Redesigning a minibinder against the endoribonuclease Nob1

A lone serine, lodged in a run of charged residues, stands out at this site on the endoribonuclease Nob1 from Thermoprotei. Beyond it stretches a largely helical surface of isoleucine, leucine and alanine, bordered by lysines and glutamates. Every structure and outcome here comes from comparing computed predictions, not from measurement.

The target sequence is: MCESKVPVLDTAALITKIILQIPTKQYTVAEVLDEVRDEESRKALRIALETGKLSIVKPSEESLKKVREVARKIGELANLSKTDLAVAALALDFKNRGLEPVIYTDDYSLQNLAKSLGITFHPIRTRGIARKRKYMVYCPACGYVASSENEKICPRCGHRLSRKPIS

The starting binder, 78 residues long, is: QNNSYFSDEQYAELLAHILLENPKLARKMIRLGFMTKKQLKKIKKIAKKLMNGEDDEVSDEDYEEAARIFKAYIRSLN

Backbone model:
């Protein structure tokens, strides 16, 4: 039995638990190394690449051209990084080979591009931390501090409540 | 101040992935003194929790320990 789905990961997907949760070989693009700017983090990623379960593949110039054209037509080109365009182009190469690429990303612009290319995407969980942050909910107009994170309207002045992280 | 692109959590996740896929490296890291067998067992337990979506059961201290181990190993490579 052949698994036809081919995971293609953006930079954020690489640095989450997604690598552990996908049982099959996974692919990304060399541009992610440019985004990982410090040498220590680059070495960590290179050691991970040596396992062979995560591979860098260069997208074709034909698919890069097509992806940029589609991104411009849908108004997303300015919102997409060079890395995101390369991820989409690699996924398009896989689709053109008759495979089923799945782009792992939380970036709405990349998701919209994937939709326009007929390529499936899978959201990831963007994780700054493993745990829920505590938030205070407060009224920016009058300073009321809510006792519940689910309150939406200030009971004192009627203004919409806001949230900010407790540092 | 450290301008590391990866957080401790991310270092720990990468190390967990690497050690599951590369048992020779795990043995080398123990032999060279970067981690103990007990620490390797803890890192593998982190990996299993993350694979099962049990992220909330991994403590910050476990992430920090795994990150320190990985960073020490990386810094030894030169």
């Amino acid at each position: 039995m052949c698994e036809s789905k081919v995971p293609v990961l953006d930079t954020a997907a690489l640095i989450t638990k997604i690598i552990l949760q996908i049982p099959t070989k996974q692919y990304t693009v060399a541009e992610v190394l440019d985004e990982v700017r410090d040498e220590e983090s680059r070495k960590a990623l290179r050691i991970a690449l040596e396992t062979g379960k995560l591979s860098i593949v260069k997208p074709s110039e034909e698919s890069l051209k097509k992806v940029r054209e589609v991104a411009r037509k849908i108004g997303e080109l300015a919102n997409l990084s060079k890395t995101d365009l390369a991820v989409a182009a690699l996924a398009l190469d896989f689709k053109n080979r008759g495979l089923e690429p799945v782009i792992y990303t939380d970036d709405y612009s990349l998701q919209n591009l994937a939709k326009s290319l007929g390529i499936t995407f899978h959201p990831i969980r963007t994780r700054g931390i493993a745990r829920k942050r505590k938030y205070m909910v407060y009224c920016p107009a009058c300073g009321y501090v809510a006792s519940s994170e689910n309150e939406k309207i200030c009971p004192r002045c009627g203004h919409r409540l806001s949230r900010k992280p407790i540092s | 101040q450290n301008n590391s692109y990866f957080s401790d959590e991310q270092y720990a996740e990468l190390l967990a992935h690497i050690l599951l896929e590369n048992p020779k490296l795990a043995r080398k890291m123990i032999r060279l003194g970067f981690m103990t067998k007990k620490q390797l067992k803890k890192i593998k337990k982190i990996a299993k929790k993350l694979m099962n979506g049990e992220d909330d059961e991994v403590s910050d201290e476990d992430y920090e320990e795994a990150a320190r181990i990985f960073k020490a190993y990386i810094r030894s490579l030169n």

The binder lays its opening loop and first helix along this surface, supported by its third and fourth helices. Each round mutates the best design so far and is compared with it.

Round 1 tries D56N, and the modelled interaction stays about the same. In a binder loop, Asp56 only grazes the target's Arg131, whereas the neutral Asn56 rests against its Lys134 and Tyr135. Contacts appear near the target's C-terminus, but binder Glu21 loses its salt bridge to target Lys53, so gains and losses may cancel. Asp56 stays.

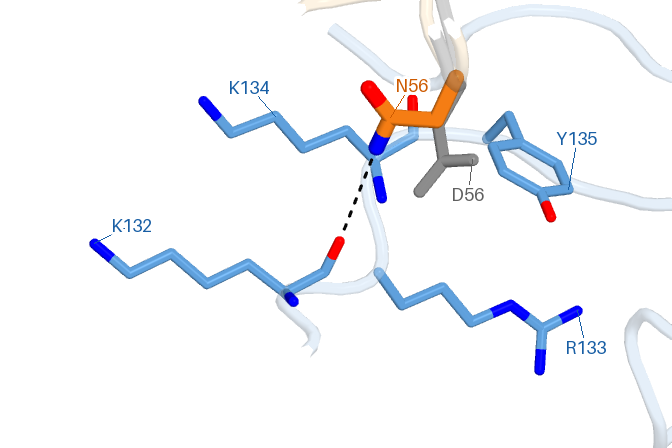
D56N near target Lys132, Arg133, Lys134 and Tyr135, with the old side chain gray, the new one orange and target residues blue. Throughout, dashed lines are the polar contacts of just the one model drawn; the text counts only contacts that most of the models share.

Round 2, Y11R+S59W, makes the modelled interaction far weaker. Tyr11, on the binder's first helix, hydrogen-bonds to target Ser41 and covers Ala44, while Arg11 merely brushes target Glu40. Binder Ser4 and Phe6 also lose their bonds to Ser41. In a loop, Trp59 reaches target Lys164 and Pro165, where Ser59 had no lasting partner. Losing the ring at position 11 is a plausible cause, but neither mutation is tested alone. Both are dropped.

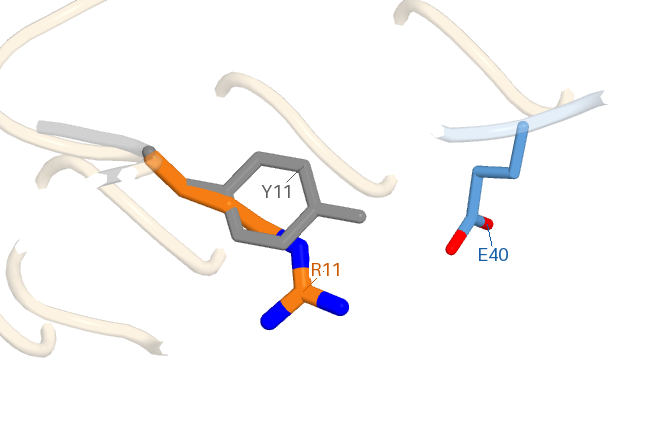
Y11R beside target Glu40.

With Y5F in round 3, the modelled interaction is essentially unchanged. Without its hydroxyl, this loop residue still lies against target Thr11 and Val36 and adds Ile15 and Glu35, though its backbone bond to Ser41 goes. The hydroxyl seems dispensable, but removing it brings no advantage, and Tyr5 remains.

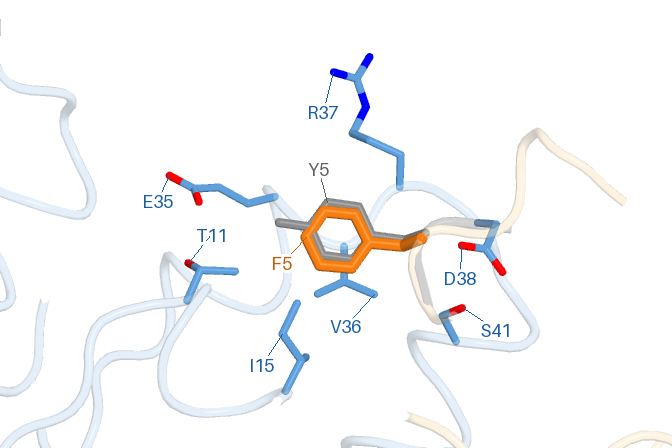
Y5F among target Thr11, Ile15, Glu35, Val36, Asp38 and Ser41.

Round 4 introduces I18V, and the modelled interaction gets stronger. Both side chains sit on the first helix against target Ile47 and Ala48, so the residue's own contacts do not explain the gain. Nearby, binder Ala16 meets target Leu20, and binder His17 trades Leu20 for Ala48. Being one carbon smaller, valine may let the helix settle more comfortably. Val18 is carried forward.

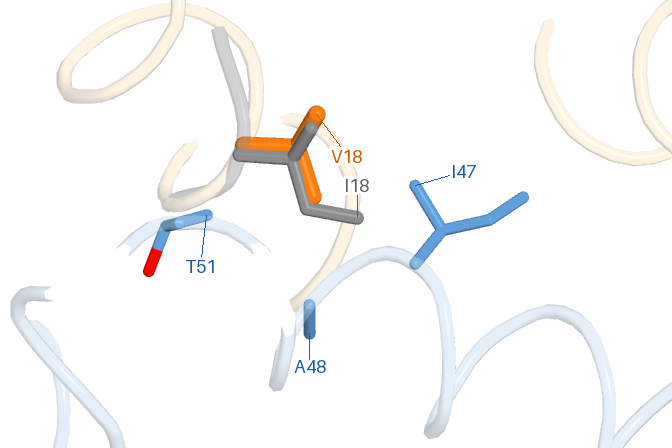
I18V with target Ile47, Ala48 and Thr51.

H17Y, in round 5, leaves the modelled interaction about where it was. On the first helix, His17 touches target Ile19, Ala48 and Lys53, with hydrogen bonds to Thr51 and the Ala48 backbone. Tyr17 reaches target Leu20 and bonds to Thr51 and the Leu54 backbone, while binder Ala16 loses Leu20. This looks like an even exchange, and it is not adopted.

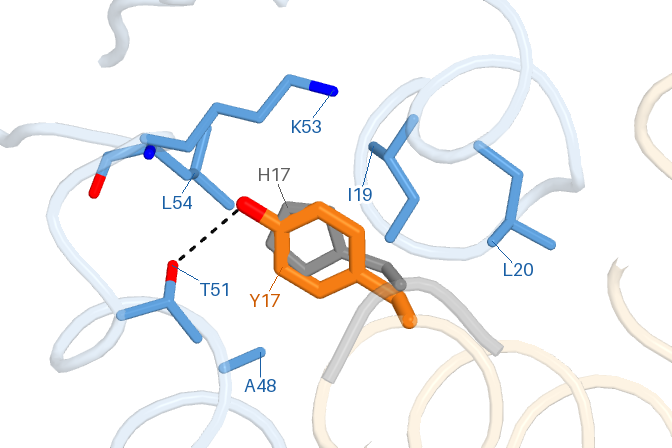
H17Y amid target Ile19, Leu20, Ala48, Thr51, Lys53 and Leu54.

Round 6 tests F6E, and the modelled interaction becomes much weaker. From the opening loop, Phe6 nestles against target Ile15, Val36 and Ser41. The glutamate variant cannot be placed reliably on the target, so there are no new contacts to read. A charge is probably costly on this largely nonpolar patch, where it would have to shed water for little return. Phe6 stays.

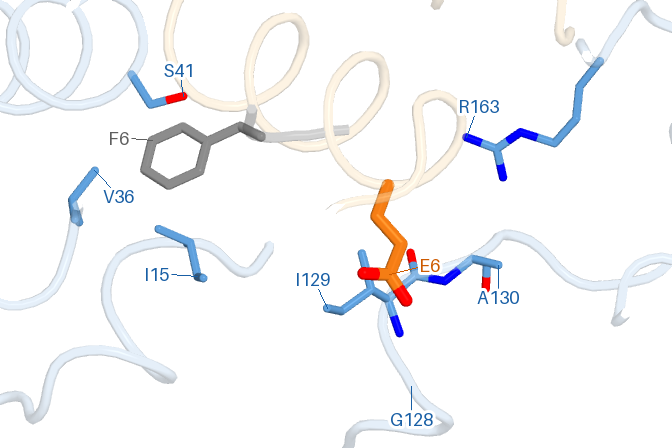
F6E overlaid on the earlier pose, near target Ile15, Val36 and Ser41.

In round 7, Y11F has little effect on the modelled interaction. Phe11 gives up the tyrosine's hydrogen bonds to target Ser41 but lies against Glu40, Ser41 and Ala44, and the binder shifts its seating. The ring appears to matter more than the hydroxyl. The best design so far keeps Tyr11.

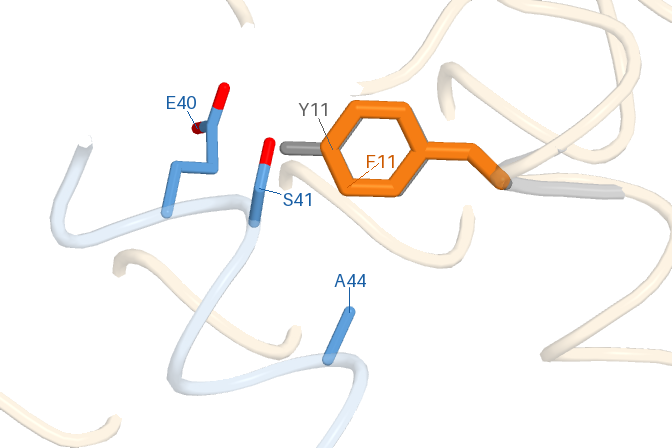
Y11F next to target Glu40, Ser41 and Ala44.

Round 8 brings A47R, which weakens the modelled interaction. At this position on the binder's third helix, alanine and arginine alike only skim target Leu20. The contacts offer no explanation for the loss, and the mutation is discarded.

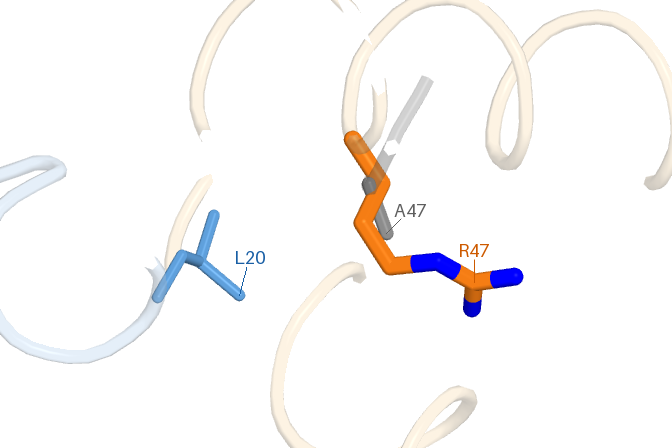
A47R near target Leu20.

The mutation in round 9 is H17F, and the modelled interaction strengthens. Phe17 forfeits the histidine's hydrogen bonds, retains target Ile19, Ala48 and Lys53, and adds Leu20 and Leu54. Elsewhere, binder Tyr5 picks up target Glu35. The pocket around Phe17 is mostly hydrocarbon, which likely suits a wholly nonpolar ring. Tyrosine offers the same ring, but the cost of burying its hydroxyl may cancel the benefit. Phe17 joins Val18 in the best design so far.

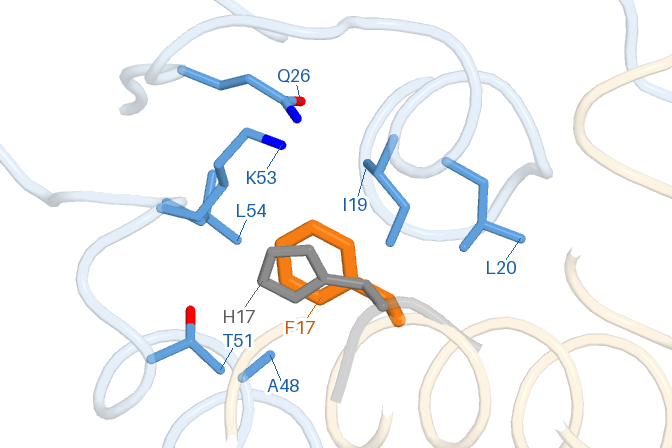
H17F amid target Ile19, Leu20, Ala48, Thr51, Lys53 and Leu54.

Round 10 pairs F17I+L77F, giving a weaker modelled interaction. Ile17 holds on to target Ile19 and Leu20 but loses Ala48, Lys53 and Leu54, and the salt bridge from binder Glu21 disappears. On the fourth helix, Phe77 leans on target Ile47, which Leu77 hardly reached. Isoleucine may be too short to span the pocket, although the two effects cannot be separated. Neither mutation is kept.

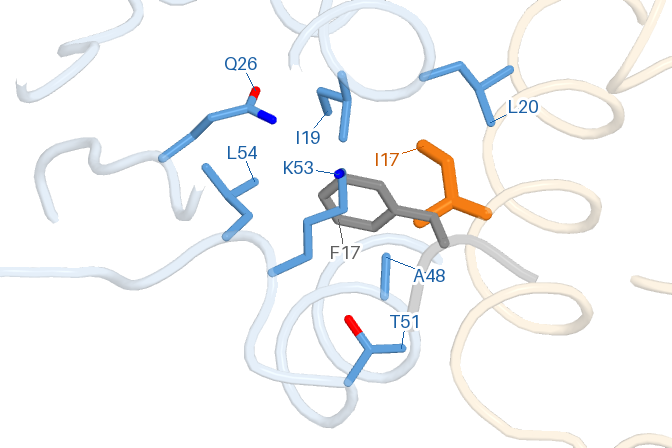
F17I with target Ile19, Leu20, Ala48, Lys53 and Leu54.

Under E21L+M51Y, in round 11, the modelled interaction weakens. Leu21, on the first helix, still touches target Thr51 and Lys53 but cannot form the glutamate's salt bridge to that lysine. On the third helix, Tyr51 keeps the methionine's contact with target Leu20 and adds Gln21. The missing charge pair is one possible cause and the bulky ring another. The binder retains Glu21 and Met51.

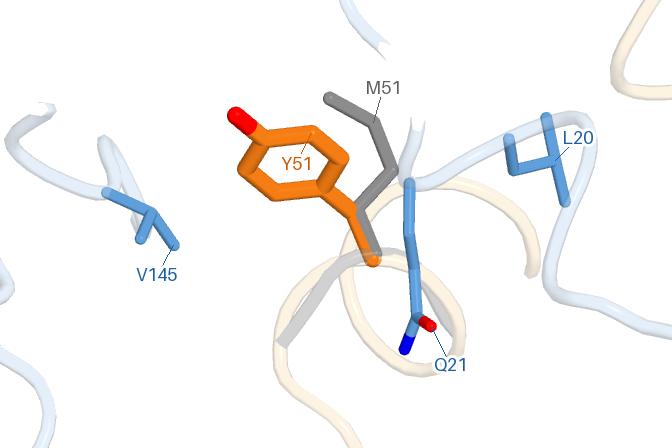
M51Y near target Leu20, Gln21 and Val145.

Round 12 tries F6M, and the modelled interaction holds about level. Met6 keeps target Ile15 and Ser41 but gives up Val36, Ala44 and the backbone bond to Ser41. Other contacts rearrange, with binder Leu14 now meeting target Leu45. Set beside the glutamate result, this suggests that position 6 needs a nonpolar side chain, though not necessarily a ring. Methionine is not carried forward.

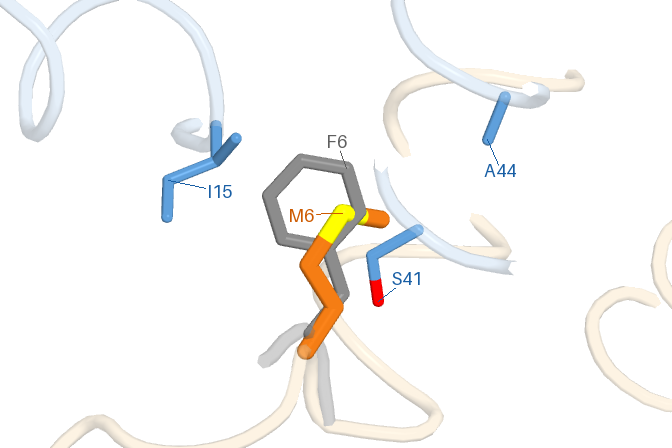
F6M beside target Ile15, Ser41 and Ala44.

Q10H+L77H, in round 13, makes no appreciable difference to the modelled interaction. Like Gln10 on the first helix, His10 rests on target Ile15, and it adds a hydrogen bond to that residue's backbone. His77 loses the leucine's faint touch on target Lys43 and Ile47, and the salt bridge from binder Glu21 lapses. These changes may offset each other, and the pair is set aside.

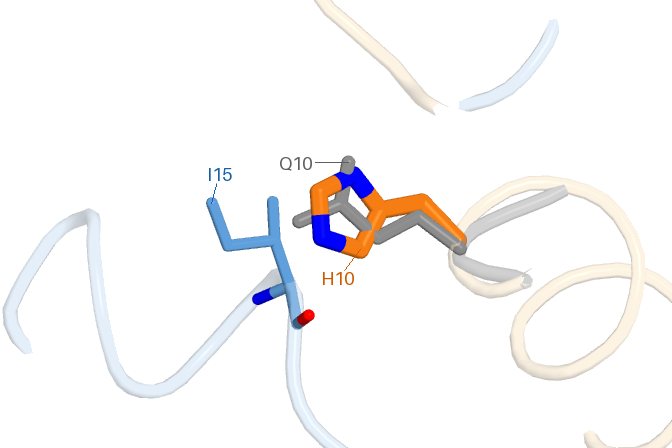
Q10H next to target Ile15.

Round 14 applies Y11F, now alongside Phe17, and the modelled interaction is about as strong as before. The ring again keeps target Glu40, Ser41 and Ala44 while losing its bonds to Ser41, and binder Glu13 gains a bond to the backbone of target Lys17. The hydroxyl thus looks optional in two backgrounds. The mutation is not taken up here.

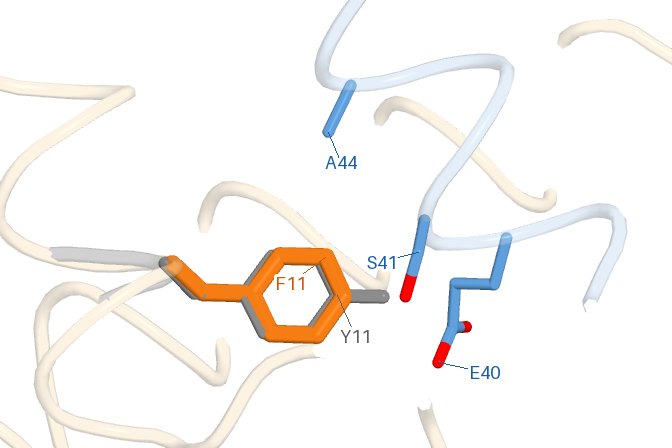
Y11F with target Glu40, Ser41 and Ala44.

After N3H in round 15, the modelled interaction hardly moves. In the opening loop, Asn3 only grazes target Asp38, and His3 finds no consistent partner, so there seems to be little at stake. Asn3 stays.

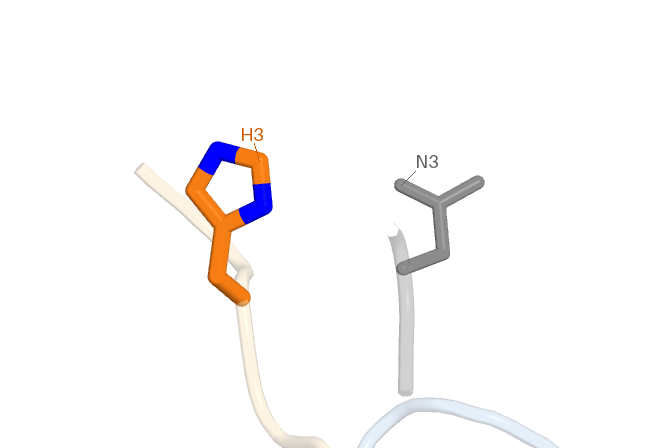
N3H, with no target residue close enough to be drawn.

Round 16 combines F6L+Y11F, and the modelled interaction grows stronger. Leu6 keeps target Ile15, Ser41 and the backbone bond to Ser41, releasing Val36 and Ala44. Phe11 again keeps the tyrosine's packing without its hydrogen bonds. The opening loop rearranges: binder Asn3 settles on target Thr11 and Ile15, binder Ser4 bonds backbone to backbone with target Arg37, and binder Tyr5 loses target Glu35, Val36 and its bond to Asp38. Since Y11F alone is neutral, the smaller leucine may be what lets the loop refit, but it could need Phe11 to do so. Both are kept.

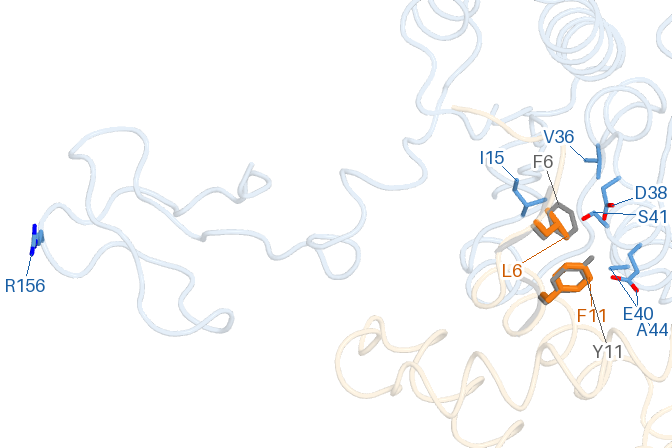
F6L+Y11F among target Ile15, Val36, Asp38, Glu40, Ser41 and Ala44.

The best design overall carries F6L+Y11F+H17F+I18V. Its modelled interaction is far stronger than that of the starting binder, and its interface is predicted with confidence.

Its sequence is: QNNSYLSDEQFAELLAFVLLENPKLARKMIRLGFMTKKQLKKIKKIAKKLMNGEDDEVSDEDYEEAARIFKAYIRSLN

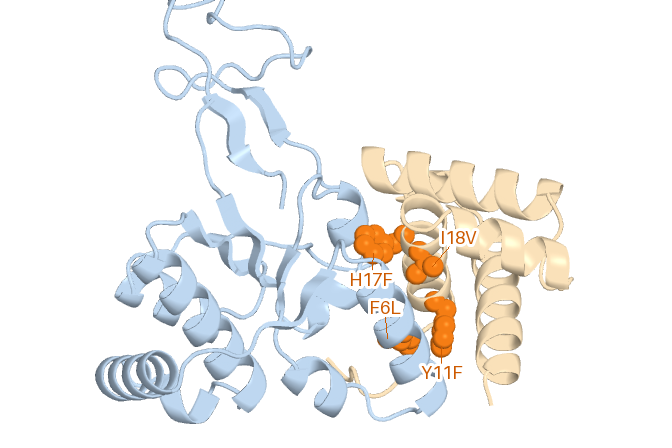
The whole final complex, with the target pale blue, the binder pale orange and the side chains changed by F6L+Y11F+H17F+I18V as orange spheres.

Against this target, the predictions favor a closely fitted nonpolar strip along the binder's opening loop and first helix. Position 6 suits a hydrophobic side chain against target Ile15 and Ser41, with leucine doing best when paired with Phe11. Position 11 suits an aromatic ring over target Ala44, hydroxyl or not. Phenylalanine is preferred at 17, in the pocket lined by target Ile19, Leu20, Ala48 and Leu54, and compact valine at 18, against target Ile47 and Ala48.

Around that strip, the favored design retains binder Leu50 and Met51 on target Leu20, and binder Phe70, Tyr73 and Ile74 over target Ala44 and Ile47. Binder Glu21, Asp55, Asp56 and Arg75 pair with target Lys53, Lys17, Lys132 and Glu40, respectively, though most of these supporting positions are untested. The predictions argue against glutamate at binder position 6 and arginine at 47. Less certainly, because each comes with a second mutation, they also discourage arginine at 11, isoleucine at 17 and removing the negative charge at 21.